Target, the hydrogenase maturation factor HypA from Bacillota: MHEISVLYEVVKLAEEIAMKNNVKRIDSISIEVGELSGILPVFLEKYYPVVVENKEILKSSTLLIQNVPGEALCRECHSLYNVMKNEGKCPRCQSRNKTILGGREFVLKNIMFRESD

Starting binder, a nanobody (VHH): EVQLVESGGGLVQPGGSLTLSCAASGFFFLILNIAWYRQAPGKKRELVAGIGSIGGTNYADSVKGRFTISRDNAKNSVYLQMNSLRAEDTAVYYCAAGRVRLGGQSFEPDYWGQGTLVTVSS

Folding the sequences together gives this model.
């Protein structure tokens, strides 16, 4: 999986929602990106202008990204911890045996529309 | 946040019809995927029908051809038209909504209604 293909997915969906609701212009697309999703926000931001450059409905639009922390429950000692900050190890017992509680999501959060410009 | 209110349940004879409604309140209805689930006593909750933010539909095999899901974005509502009802359709029907998931992730409900009872009996 790579950031360009997921950008095309998100842009296509936003266009279809806008068209279905008779909207001519999208001002922004907001997404939530989990730390554990395998999607890097910096590359989404870098490639967004390229993905939308030939799409009139998205002209001058922005991509807004909210990071979602990757959290885990240690299966050995039941501590909650951030996976990335602790390099995948429970900070209390050092076990790598964990249940991921969140941070794998890639979710459309909002689309901001503009009535004809 | 999002609130889902089901209505339209009741008692109906086999072969009859019933329309369920799900009214959503909240500010992002257009980007929600909506589904109907049902749960009969002693059974697991099962997907009945779903409708996406852009109108794509899917149905459980047990209801194909008999049930129709539809969406009215102006009224923030989703409907389940149930025709040719059978005793095995007796269940509590739940409206569920999920945010649009990307990157090949499956639909997962984020919000649930309280349910409406449908009884199909002679």
């Amino acid at each position: 999986m790579h950031e360009i293909s997921v950008l095309y997915e998100v842009v296509k969906l936003a266009e279809e929602i806008a068209m279905k609701n008779n909207v001519k212009r999208i001002d922004s697309i907001s997404i939530e990106v989990g730390e554990l999703s395998g999607i890097l926000p910096v590359f989404l931001e870098k490639y967004y202008p390229v993905v939308v450059e030939n799409k009139e409905i998205l002209k001058s639009s922005t991509l807004l990204i909210q990071n979602v922390p990757g959290e885990a429950l240690c299966r050995e000692c039941h501590s909650l911890y951030n996976v990335m900050k602790n390099e995948g190890k429970c900070p209390r017992c050092q076990s790598r045996n964990k249940t991921i509680l969140g941070g794998r999501e890639f979710v459309l959060k909002n689309i901001m529309f503009r009535e004809s410009d | 946040e999002v609130q889902l209110v089901e209505s339209g349940g009741g008692l109906v004879q086999p072969g009859g019809s019933l329309t369920l409604s799900c009214a959503a309140s909240g500010f992002f209805f257009l980007i929600l995927n909506i589904a109907w689930y049902r749960q009969a006593p002693g059974k697991k909750r099962e997907l009945v029908a779903g409708i996406g933010s852009i109108g794509g539909t899917n149905y459980a095999d047990s209801v194909k051809g008999r049930f129709t899901i539809s969406r009215d974005n102006a009224k923030n509502s989703v409907y389940l038209q149930m025709n040719s009802l059978r005793a095995e359709d007796t269940a509590v029907y739940y409206c569920a909504a999920g945010r649009v998931r990307l990157g090949g992730q499956s639909f997962e409900p984020d919000y649930w209604g309280q349910g409406t009872l449908v009884t199909v009996s002679s």

The target site combines a helical face, from V6 to N21, with a strand running from F106 to F113 and nearby loops. All three of the nanobody's CDR loops reach it. Numbering is sequential along each chain, and residues below are the binder's unless marked as the target's. All structures and binding effects here are computed, not measured. Each candidate adds swaps to the working design, the best so far.

L30 in CDR1 rests against target N21, while R99 in CDR3 touches target V107 and forms a salt bridge with target E32. Is L30I/R99K an upgrade?

No, it is predicted to be more of a sidegrade and is not kept. I30 also reaches target I17 and F113, and K99 preserves arginine's contacts. Both swaps conserve chemistry, which may explain the tie.

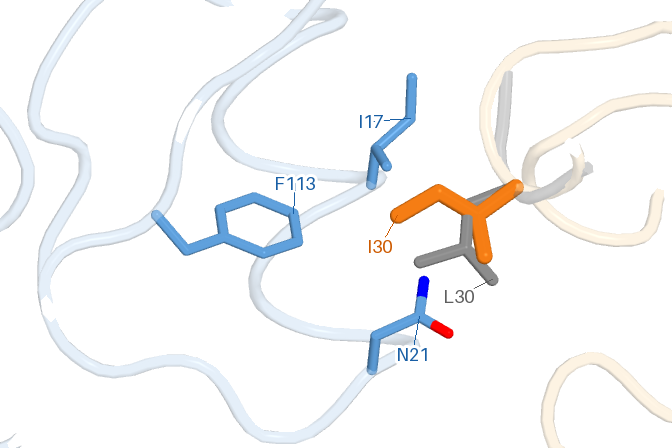
L30I beside target I17, N21 and F113, with the old side chain gray, the new one orange and target residues blue. Each close-up shows one of several predicted models, with close polar atoms joined by dashes; the description keeps to bonds found in a majority of the models.

F28 in CDR1 only grazes target N110, and R99 still pairs with target E32. Is F28T/R99Y harmful or helpful to the complex?

Helpful, by prediction, and it becomes the working design. T28 lightly brushes target K109 and N110. Y99 gives up the salt bridge and lies against target K109, whose long hydrocarbon stem may suit a ring. Neither swap can be credited alone.

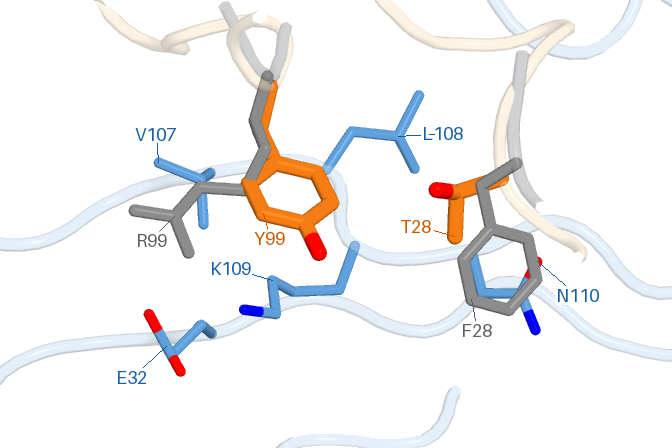
F28T/R99Y near target E32, V107, K109 and N110.

I54 in CDR2 contacts target E16 and K20, and Y99 leans on target K109. Should I54L/Y99R go into an affinity-maturation round?

No; it seems to undermine modelled binding. L54 shifts toward target L13 and I17. R99 regains its salt bridge, but L30, I31 and Q105 lose contacts, so restoring the charge pair appears insufficient.

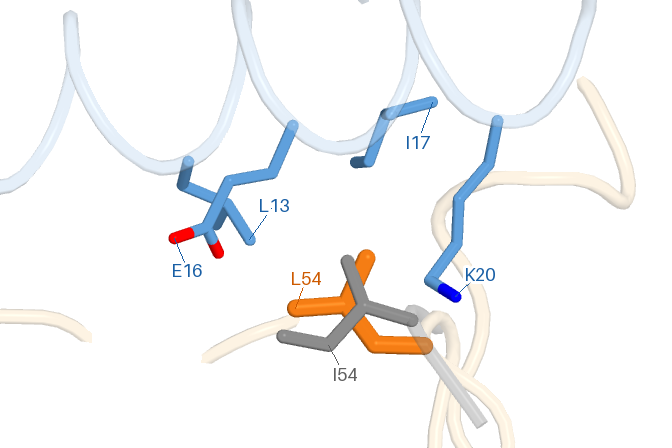
I54L among target L13, E16, I17 and K20.

T28 skims target K109 and N110, while the backbone of G103 in CDR3 hydrogen-bonds to target E9. Would T28N/G103R count as affinity-maturing?

Yes, it matures predicted affinity, and both swaps carry forward. N28 hydrogen-bonds to the backbone of target I111. R103 keeps glycine's bond, lies along target V6, I39 and F106, and bonds to the backbone of target S37. Either set of new contacts could explain the gain.

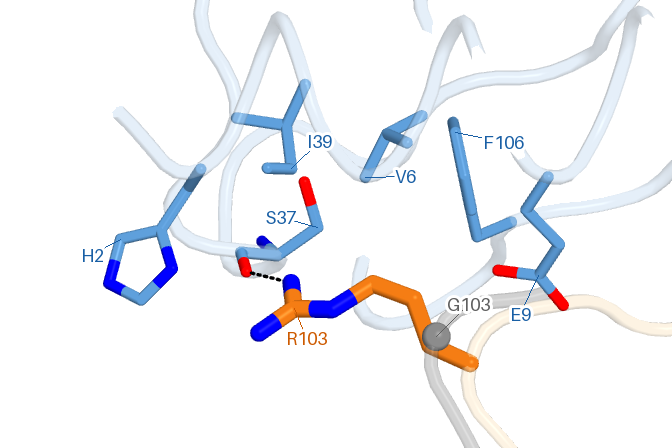
G103R with target V6, E9, S37, I39 and F106.

I31 in CDR1 sits against target K109, N110 and I111. L102 in CDR3 touches target E9, V10 and F106, pairing backbones with the last. True or false: I31W/L102S strengthens binding.

False; predicted binding gets far weaker. The candidate cannot be placed reliably on the target, so its contacts are unknown. Tryptophan may be too bulky, serine may leave a hydrophobic patch uncovered, or both.

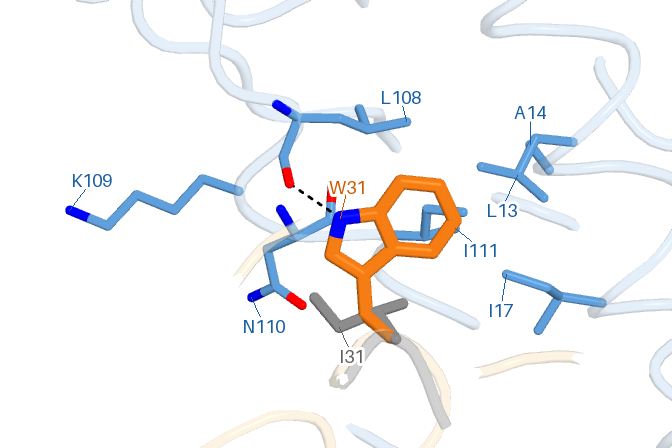
I31W with target L13, I17, L108 and I111.

I31 lies along target K109 to I111, and S53 in CDR2 just reaches target L13 and I17. What does I31V/S53N do to target engagement?

Weaker engagement is expected. V31 trades target K109 for target L108, while N53 stays marginal. The smaller valine may fill its space less well, though asparagine could share the blame.

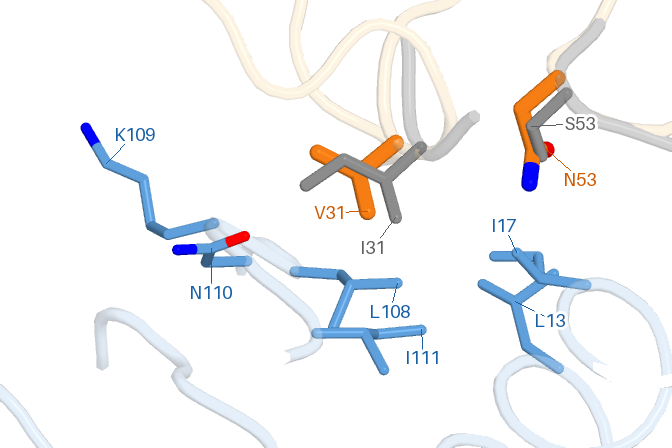
I31V/S53N near target L13, I17, L108 and I111.

I31 holds the same stretch of strand, and I54 meets target E16, I17 and K20. Is I31P/I54L an upgrade?

No, a predicted downgrade. P31 touches only target L108, and L54 exchanges target K20 for target L13. Proline's rigid ring may distort CDR1, and leucine's different branching may fit the helix less well.

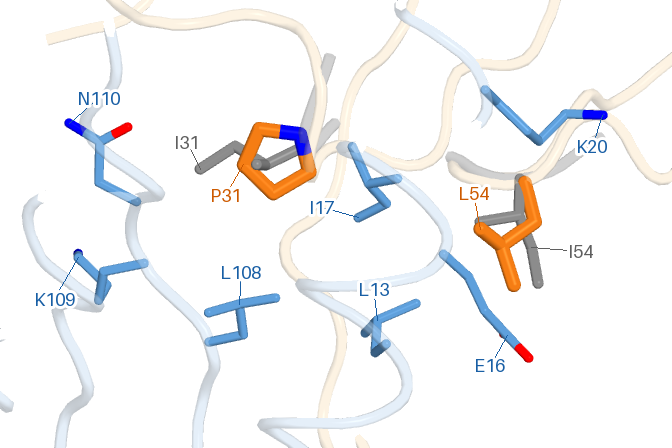
I31P/I54L with target L13, E16, I17, K20 and L108.

L30 touches target N21 and F113, and Y99 covers target V107 and K109. Does L30V/Y99H harm or help the complex?

It is computed to help, and both swaps join the working design. V30 and H99 retain those partners, and H99 adds hydrogen bonds to the backbone of target L108 and K109. A compact polar ring plausibly suits the strand's exposed backbone, although its effect is not isolated.

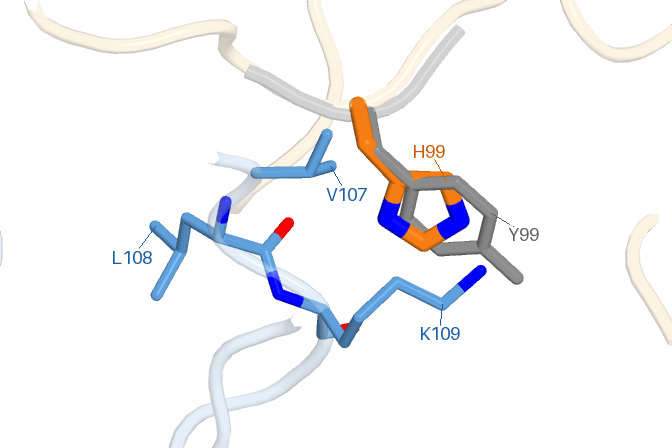
Y99H beside target V107, L108 and K109.

S53 now rests on target I17. V100 in CDR3 contacts target L13 and pairs backbones with target L108. Does S53F/V100M belong in an affinity-maturation round?

No; it severely undermines predicted binding. M100 keeps valine's contacts and F53 adds target L13, but I54 loses target E16 and I17, and H99 loses its bond to target L108. The extra bulk may displace neighbors.

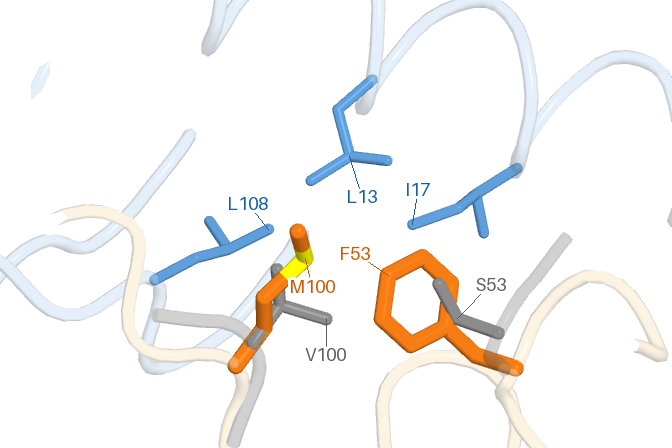
S53F/V100M around target L13, I17 and L108.

V30 meets target N21 and F113, while Q105 in CDR3 hydrogen-bonds to the backbone of target R104. Would V30P/Q105Y be an affinity-maturing change?

No, it erodes computed affinity. P30 loses target F113, and Y105 forfeits the hydrogen bond, merely brushing target E105. New salt bridges from R101 and R103 apparently fail to compensate.

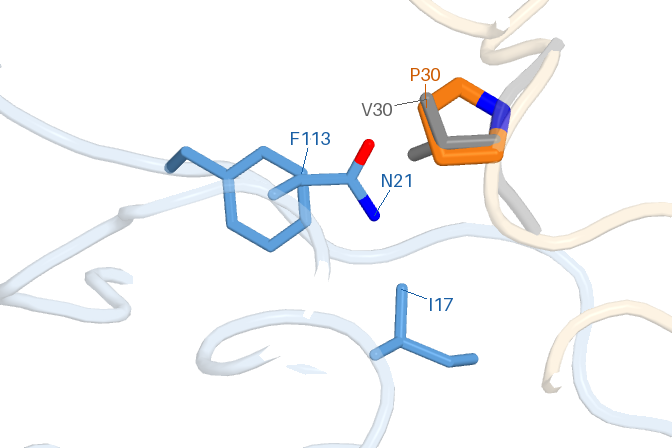
V30P near target I17, N21 and F113.

S53 adjoins target I17, and Q105 bonds to the backbone of target R104. True or false: S53D/Q105G tightens binding.

False; modelled binding is much weaker. D53 makes only glancing contact with the helix, as G105 does with target E105. Placing a charge beside hydrophobic target I17 may be costly, as may losing glutamine's bond.

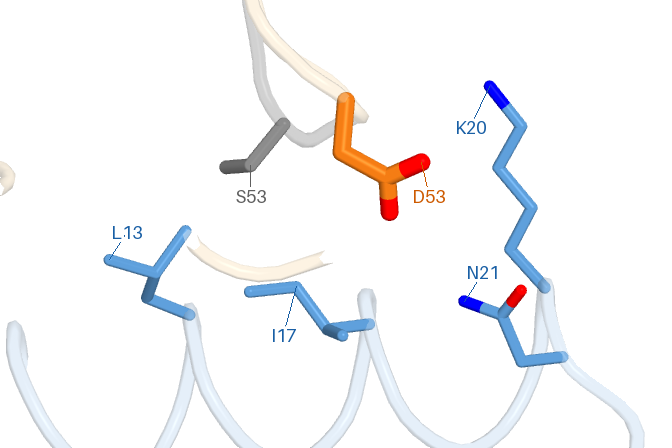
S53D with target L13, I17, K20 and N21.

F27 in CDR1 grazes target N110, and I54 spans target E16, I17 and K20. How should F27Y/I54R affect engagement?

The prediction is weaker engagement. Y27 bonds to the backbone of target K109, and R54 forms a salt bridge with target E16. However, R54 leaves target I17 and K20, and R103 loses its hydrogen bonds, which may outweigh those gains.

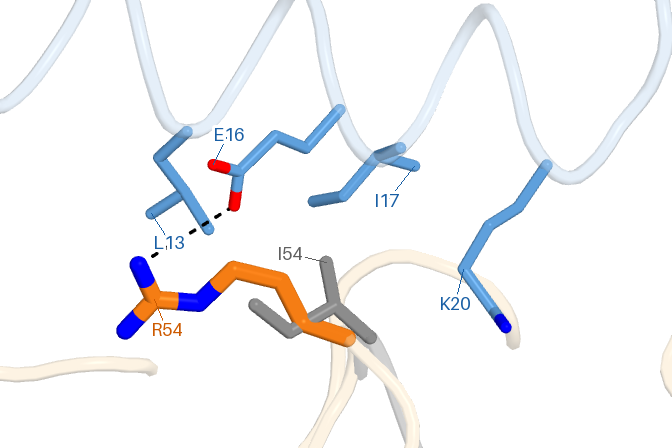
I54R beside target L13, E16, I17 and K20.

S53 touches target I17, while R103 contacts target V6, E9, S37, I39 and F106. Is S53A/R103G an upgrade?

No, it is a computed sidegrade, and the working design stands. A53 still touches target I17, G103 keeps the backbone bond to target E9, and L102 gains target V107. Arginine's side chain may matter less than its contacts suggest, unless alanine offsets its loss.

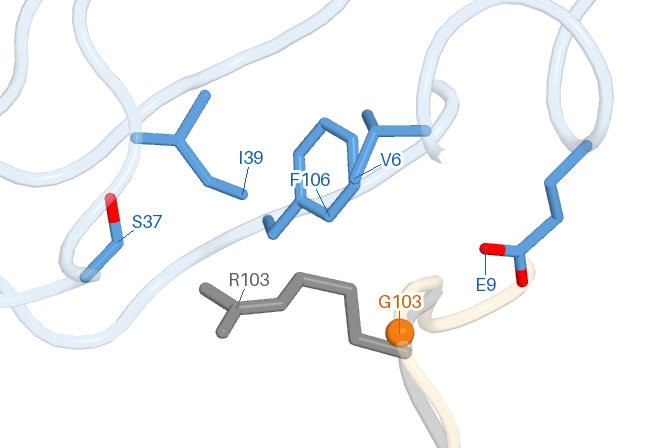
R103G among target V6, E9, S37, I39 and F106.

N28 hydrogen-bonds to target N110 and the backbone of target I111, and S53 sits by target I17. Is N28R/S53Q helpful or harmful?

Very harmful, according to the prediction. R28 loses both bonds, V30 lets go of target N21 and F113, and framework N73 loses its bond to target N21. Q53 still reaches target I17. The longer side chains may unseat this end of the interface.

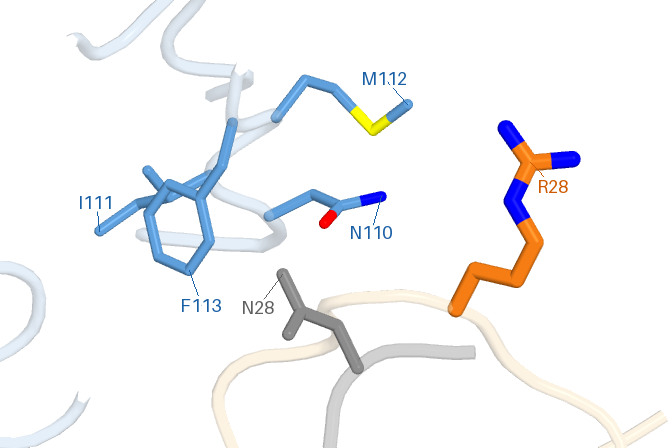
N28R along target N110, I111, M112 and F113.

I31 now contacts target I17, N110 and I111, and I54 covers target E16, I17 and K20. Should I31L/I54D advance to affinity maturation?

No; it is expected to undermine binding badly. L31 keeps the same partners, but D54 offers only a backbone bond to target K20, and H99 loses its bonds to the target backbone. Aspartate removes hydrophobic surface and may repel target E16.

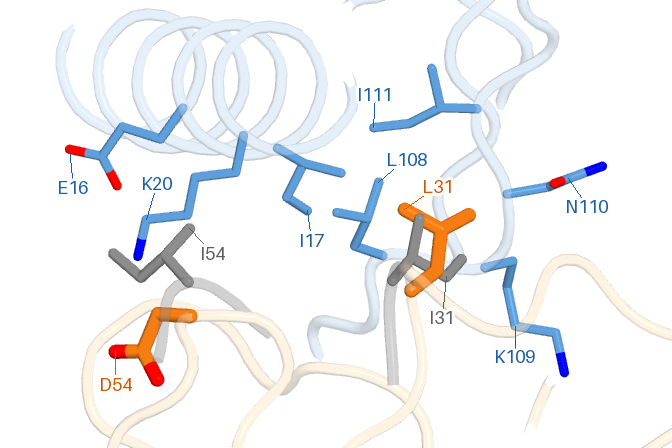
I31L/I54D with target E16, I17, K20, N110 and I111.

I54 lies across target E16, I17 and K20, while G104 in CDR3 scarcely meets target E9. Would I54E/G104R mature affinity?

No, predicted affinity erodes. E54 only skims the helix, the new R104 finds no stable partner, and R103 and Q105 lose hydrogen bonding. Charge again seems unsuited to position 54, and CDR3 may need glycine's flexibility.

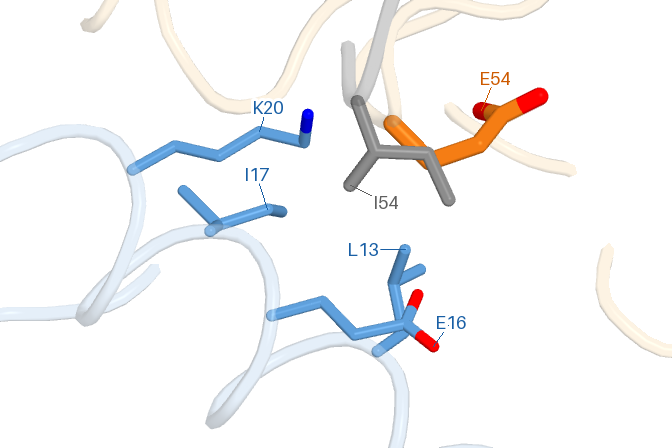
I54E near target L13, E16, I17 and K20.

F27 brushes target N110, and R103 reaches target V6, E9, S37, I39 and F106. True or false: F27G/R103D improves binding.

False; computed binding is essentially unchanged, and neither swap is kept. G27 makes no lasting contact, while D103 touches target E105 and F106 and bonds to the latter's backbone. Both positions seem tolerant, even of a charge reversal at 103.

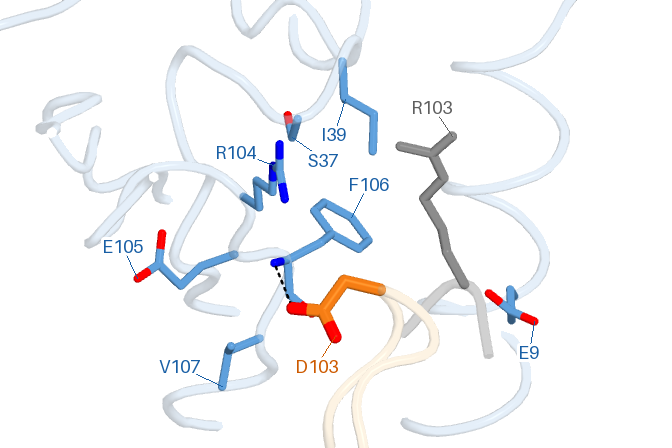
R103D with target E9, S37, I39, E105 and F106.

I54 rests on target E16, I17 and K20, and R103's contacts include hydrogen bonds to target E9 and S37. What follows from I54Y/R103I for target engagement?

Far weaker engagement is predicted. Y54 moves to target L13 and holds target K20 only through a backbone bond. I103 keeps target I39 and F106, pairing backbones with the latter, but arginine's bonds and Q105's disappear. Given the earlier tolerance at 103, an ill-fitting tyrosine is the likelier cause.

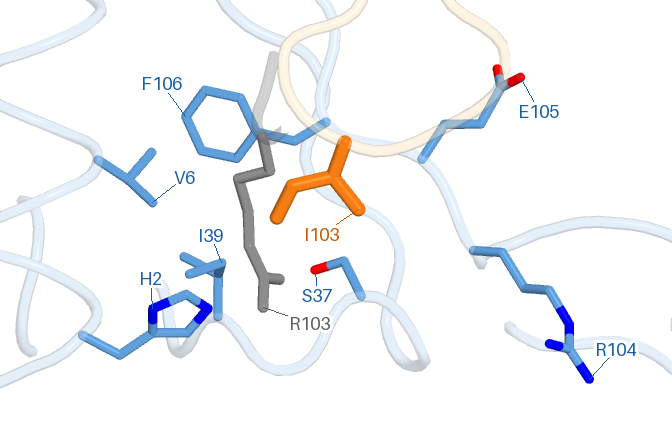
R103I beside target V6, S37, I39 and F106.

The best design overall carries F28N/L30V/R99H/G103R relative to the start. It is predicted to bind far better, with a confidently modelled interface.

Its sequence: EVQLVESGGGLVQPGGSLTLSCAASGFNFVILNIAWYRQAPGKKRELVAGIGSIGGTNYADSVKGRFTISRDNAKNSVYLQMNSLRAEDTAVYYCAAGHVRLRGQSFEPDYWGQGTLVTVSS

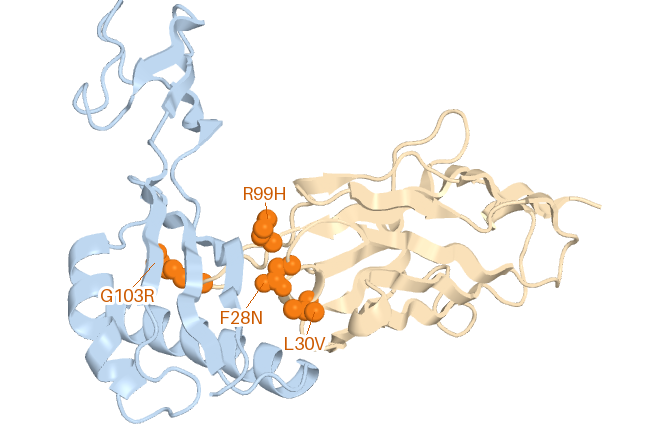
The whole final complex, with the target pale blue, the binder pale orange and side chains that differ from the start as orange spheres.

The predictions favor a binder that hydrogen-bonds to the target strand's backbone while covering the neighboring helix with medium-sized hydrophobic side chains. V100 and L102 do both jobs. Polar N28, H99 and Q105 add bonds along the strand and the loop before it, and N73 bonds to target N21. V30 covers target F113, while isoleucines at 31 and 54 and a small serine or alanine at 53 surround target I17. Position 103 appears permissive, with arginine, glycine and aspartate designs faring alike.

The predictions disfavor every candidate that replaces I31 or I54, enlarges S53, or alters V100, L102, G104 or Q105, although paired swaps leave individual blame uncertain. They also suggest avoiding trades of close hydrophobic fit or hydrogen bonds for extra salt bridges.